Designing a nanobody against aminoglycoside N(6')-acetyltransferase type 1

This site asks a binder to cover greasy patches while satisfying the charged and polar groups between them. Aminoglycoside N(6')-acetyltransferase type 1, an antibiotic-resistance enzyme, presents aromatic and aliphatic side chains here alongside carboxylates and arginines. All structures and binding outcomes below are computed, and none has been measured.

Target: MQIRATADGHDRDWLALRRAFIPELNSREHAAILRQFMAESAGFQAFVAHADDGQAMGFAEVSVRTDYVNGCEFRPALYLEGIYVDPGQRGRGVARALCEAAEGWGLEQGCREFASDVHQNDAGSLAAHAALGFEETERVVFFRRPIRQRQGA

Starting nanobody: DVQLVESGGGLVQPGGSLRLSCAYSGSIYGIVAIDWYRQAPGKERELVAGIPLRKIDGADSTNYADSVKGRFTISRDSAKNTVYLQMNSLKPEDTAVYYCNAETRFRGRYKSYWGQGTQVTVSS

Numbering is sequential along each chain, with no antibody scheme applied. Every change is made in the binder, and each step is compared with the baseline, the best design so far.

Step 1. P52->Y replaces a CDR2 proline that rests against target D122. The change is predicted to improve binding and enters the baseline. Tyrosine spans target H119, N121 and D122, and binder A33 now meets that histidine too. The broad ring probably covers more of this polar loop.

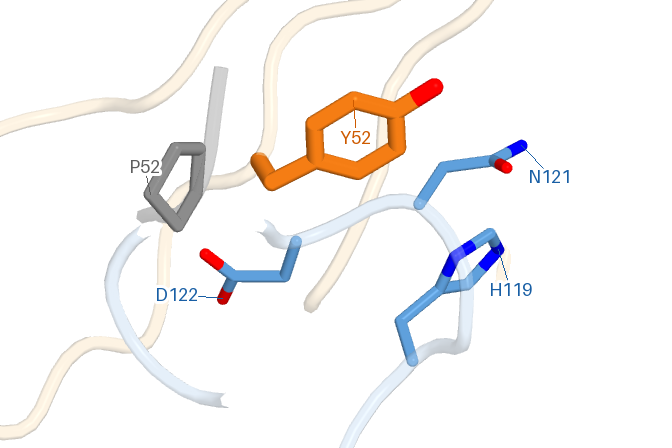
P52->Y beside target H119, N121 and D122, with the old side chain gray, the new one orange and target residues blue. Throughout, dashed lines are the polar contacts of just the one model drawn; some don't hold up in repeat predictions, and the text doesn't count them.

Step 2. G58->L adds a side chain where CDR2 only grazes target R90. The predicted effect is negative. Leucine merely brushes target Y84 and R90, so it may cost the loop glycine's backbone freedom for little return.

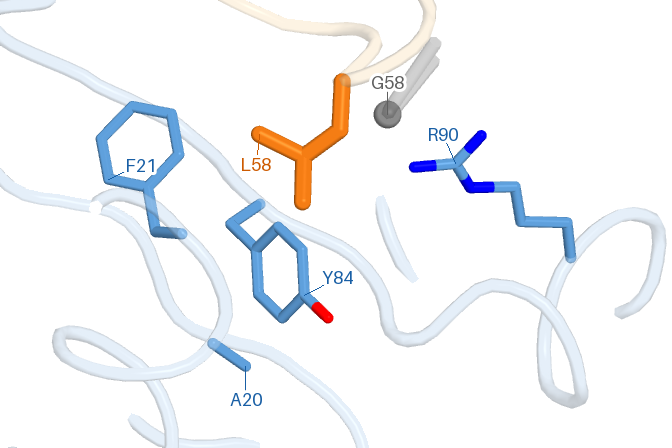
G58->L with target A20, F21, Y84 and R90.

Step 3. Y52->F removes the hydroxyl from the ring lying on target H119, N121 and D122. The variant scores below the baseline. Phenylalanine keeps those partners, but binder S61 loses its hydrogen bond to target D122, and binder A33 leaves the histidine. A polar tip seems to suit this loop.

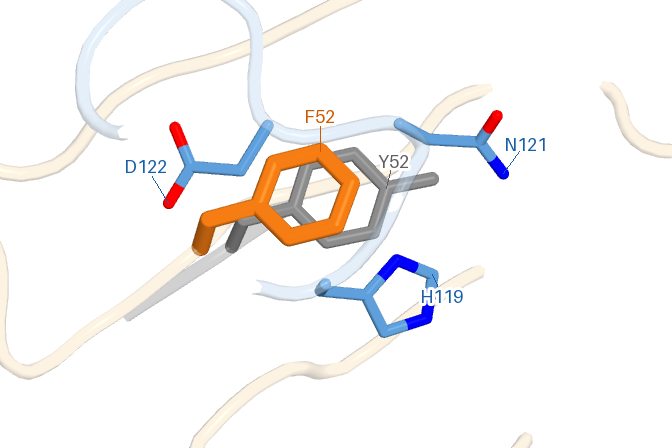
Y52->F with target H119, N121 and D122.

Step 4. R54->L and R105->G remove two arginines: the first, in CDR2, touches target F21, and the second, in CDR3, bonds to target Y79 and D117. Together they are predicted to destabilize the complex. Leucine makes only glancing contacts and glycine no steady ones. The lost D117 salt bridge may matter, though neither change is isolated.

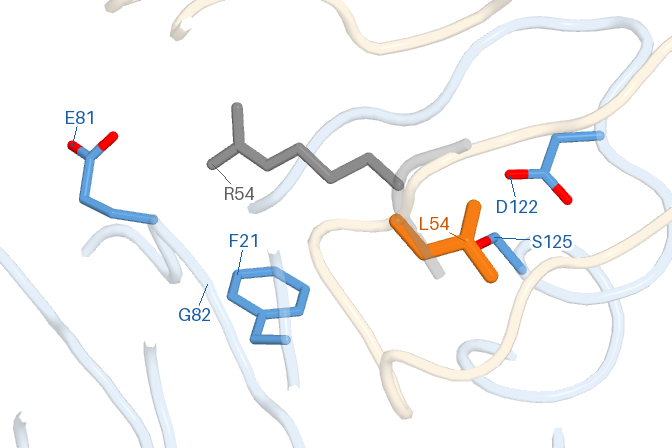
R54->L with target F21, E81, G82, D122 and S125.

Step 5. S112->Y alters a CDR3 residue whose backbone hydrogen-bonds to target R144. It is predicted to impair binding. Tyrosine finds no lasting partner and some CDR1 contacts disappear, suggesting that the bulk shifts the binder.

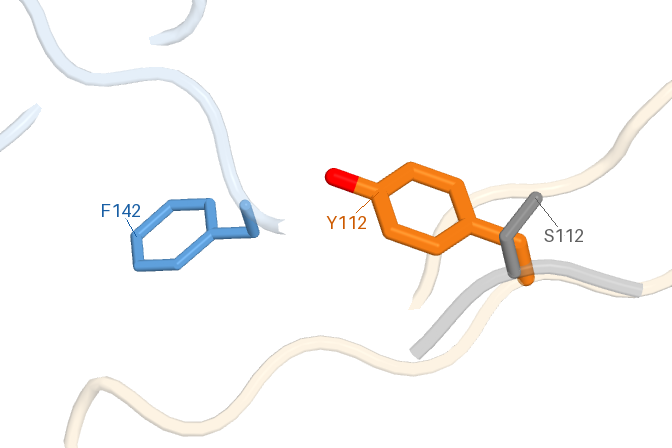
S112->Y near target F142.

Step 6. G58->I puts a beta-branched residue at the glycine skimming target R90. The predicted effect is strongly negative, and the binder has no reliable placement. As with leucine, the loop may need flexibility, which branching next to the backbone would restrict further.

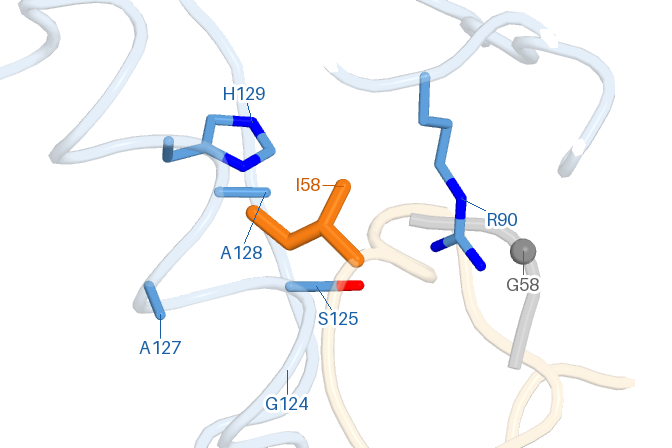
G58->I laid onto the earlier design's pose, with target R90, G124, S125, A127, A128 and H129.

Step 7. Y29->F trims a CDR1 tyrosine that hydrogen-bonds to target R18 and lies against I22, L25, I33 and F37. Predicted binding is essentially unchanged, and the baseline stays. Phenylalanine retains only target I33, so the other contacts apparently contribute little.

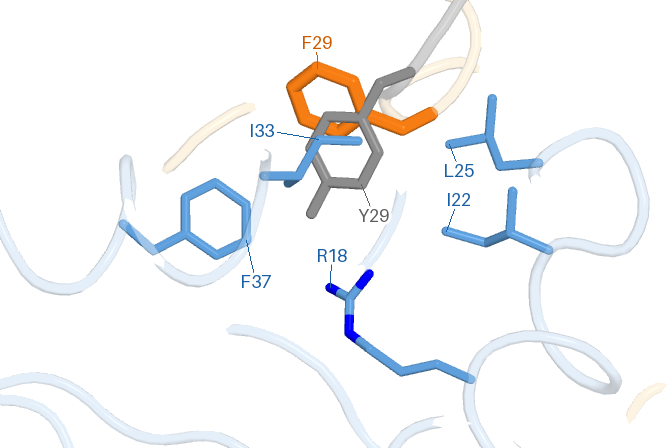
Y29->F with target R18, I22, L25, I33 and F37.

Step 8. K55->G removes a CDR2 lysine in loose contact with target F21, I83, D122 and S125. This is predicted to stabilize the complex and is carried forward. Glycine itself touches little, but binder D35 gains a hydrogen bond to target N121, and binder R107 gains salt bridges to target E40 and E81. Shedding an idle side chain may let the loops settle.

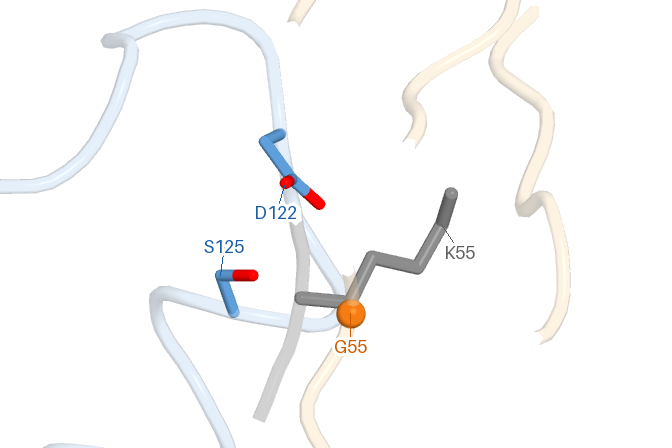
K55->G with target D122 and S125.

Step 9. A33->I enlarges a CDR1 residue on target H119, while R54->N replaces the arginine now lying on target F21 and I22 and paired with E24. The design scores far below the baseline. Isoleucine still meets H119, but asparagine keeps only F21. Crowding and the lost salt bridge could both contribute.

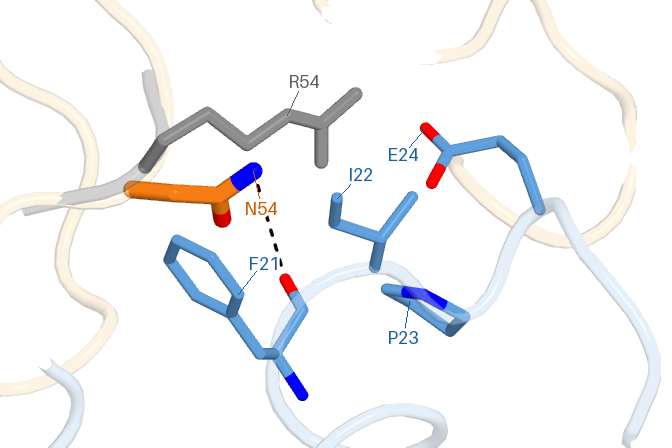
R54->N with target F21, I22, P23 and E24.

Step 10. Y52->D replaces the ring on target N121 and D122, and D57->L replaces a CDR2 aspartate paired with target R90. The pair is predicted to impair binding severely, and no dependable pose emerges. Placing a carboxylate near D122 while taking one from R90 is plausibly unfavorable at both ends.

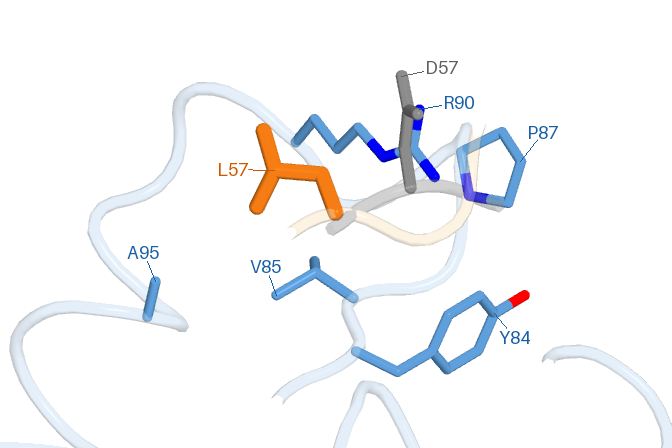
D57->L with target Y84, V85, P87, R90 and A95.

Step 11. F106->E swaps a CDR3 ring touching target F37 for an acid. The predicted effect is neutral, and the change is not kept. Glutamate holds no steady contact, which suggests the ring adds little in this baseline.

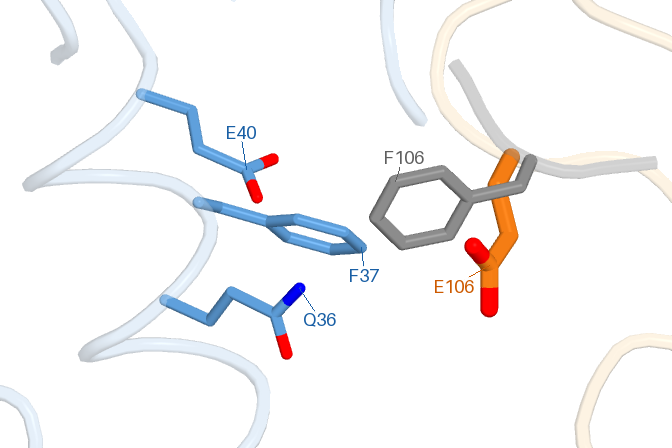
F106->E with target Q36, F37 and E40.

Step 12. Y29->F, at a residue on target L25 and I33, comes with R107->K, at a CDR3 arginine that bridges target E40 and E81 and hydrogen-bonds to S41 and R65. The variant scores below the baseline. Phenylalanine keeps both contacts, while lysine holds only F37 and E40. Since Y29->F was neutral on an earlier baseline, losing the guanidinium's multiple bonds is the likelier cause.

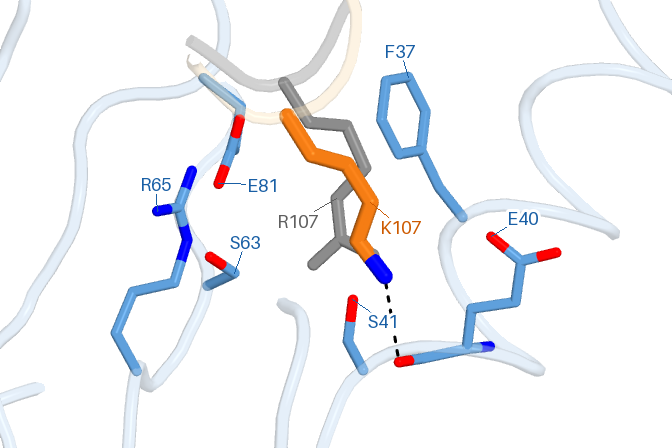
R107->K with target F37, E40, S41, S63, R65 and E81.

Step 13. G55->L fills out the glycine near target F21, Y84 and S125, and F106->P replaces the ring on target F37. They are predicted to destabilize the complex greatly. Leucine only grazes its neighbors, proline has no stable partner, and binder R54 leaves target F21 and I22. Renewed bulk in CDR2 or a kink in CDR3 could be responsible.

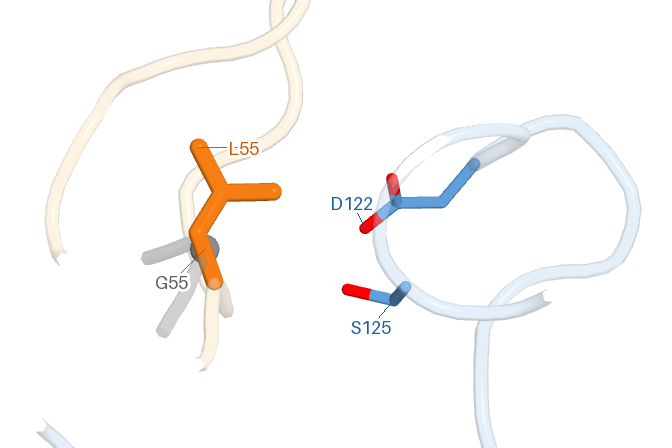
G55->L with target D122 and S125.

Step 14. D57->I removes the acid that pairs with target R90. The predicted effect is negative. Isoleucine reaches R90 only through a backbone hydrogen bond, apparently a poor substitute for the salt bridge.

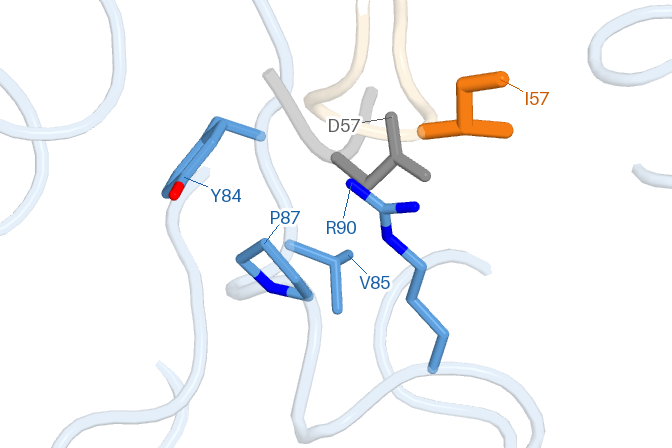
D57->I with target Y84, V85, P87 and R90.

Step 15. D35->W puts a large ring at the end of CDR1, where aspartate hydrogen-bonds to target N121. It scores far below the baseline. Tryptophan lies on target H119, binder A33 loses that contact, and binder R107 loses both salt bridges. The ring probably forces the interface to rearrange.

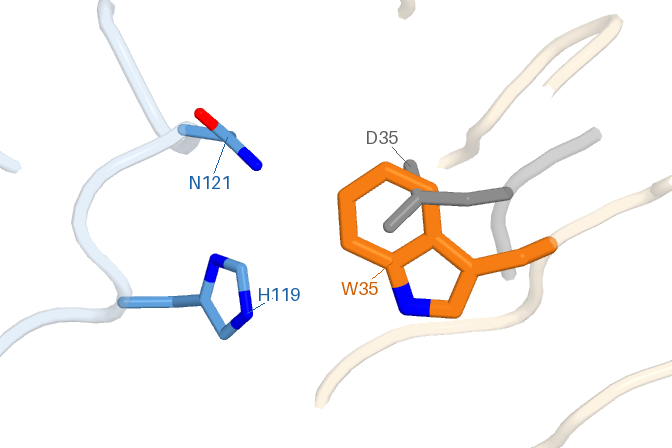
D35->W with target H119 and N121.

Step 16. R54->M replaces the arginine on target F21, I22 and E24 with a long, neutral chain. This is predicted to impair binding. Methionine preserves both hydrophobic contacts but cannot pair with E24, so the charge likely matters.

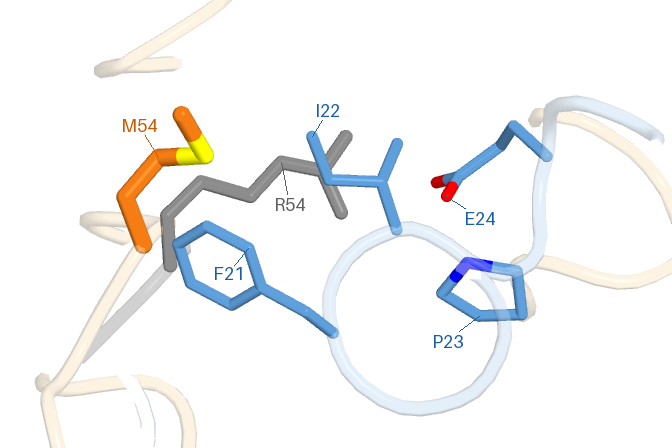
R54->M with target F21, I22, P23 and E24.

Step 17. R54->N shortens the same arginine, and Y110->K replaces a CDR3 tyrosine that packs against and hydrogen-bonds to target D117 and H119. The predicted effect is strongly negative. Asparagine again retains only F21, and lysine just brushes target F142. Two anchors seem to go at once, and their shares cannot be separated.

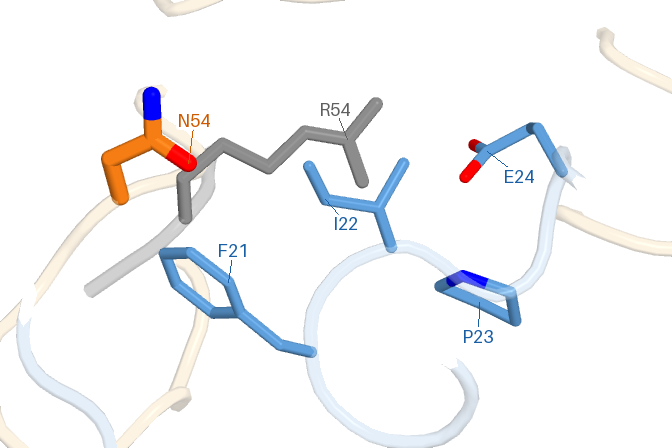
R54->N with target F21, I22, P23 and E24.

Step 18. Y29->G and G30->Y move the tyrosine on target L25 and I33 one place along CDR1, to a position with no steady contact. The pair is predicted to improve binding and becomes the baseline. Binder Y30 lies on target I33 and hydrogen-bonds to Q36, while binder I28 picks up target L25. The ring may fit this helix better from its new position, though neither change is tested alone.

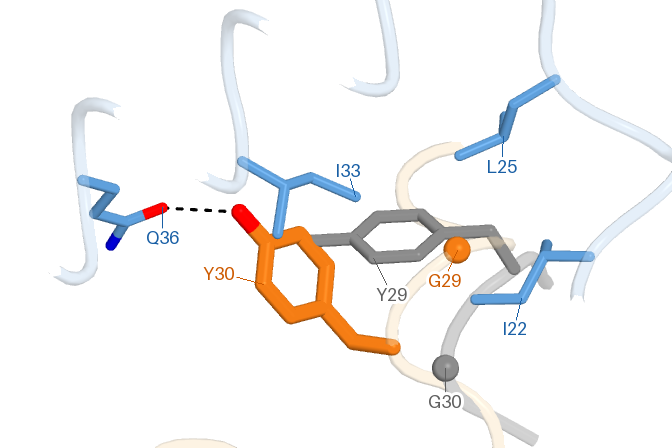
Y29->G and G30->Y with target I22, L25, I33 and Q36.

The best design carries Y29->G, G30->Y, P52->Y and K55->G. It scores far above the start, with a confidently predicted interface.

Final nanobody: DVQLVESGGGLVQPGGSLRLSCAYSGSIGYIVAIDWYRQAPGKERELVAGIYLRGIDGADSTNYADSVKGRFTISRDSAKNTVYLQMNSLKPEDTAVYYCNAETRFRGRYKSYWGQGTQVTVSS

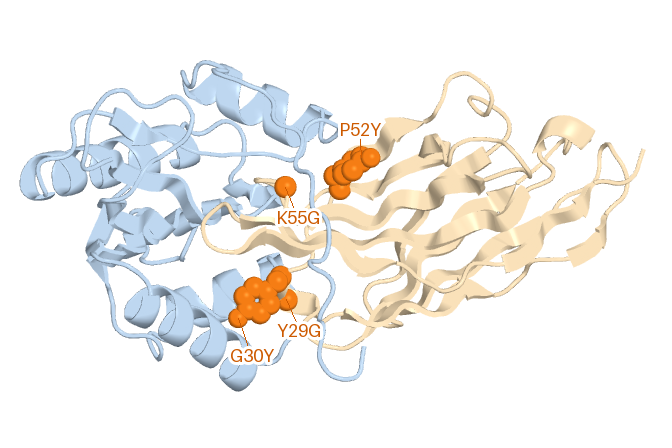
The final complex, with the target pale blue, the binder pale orange and side chains that differ from the start as orange spheres.

The predictions favor rings with polar tips at two binder positions: tyrosine at 52, over target H119, N121 and D122, and tyrosine at 30, paired with glycine at 29, against target I33 and Q36. They also favor complementary charges in CDR2, with binder R54 reaching across target F21 and I22 to E24, and binder D57 meeting target R90.

In CDR3, the predictions support keeping R105 and Y110 on target D117, and R107 by target F37 and E40, although these are changed only alongside other residues. Binder position 106 tolerates glutamate on the baseline tested.

Elsewhere, the predictions favor glycine at binder positions 55 and 58. They argue against large rings at 35 and 112, and against trading a salt bridge for a hydrophobic side chain.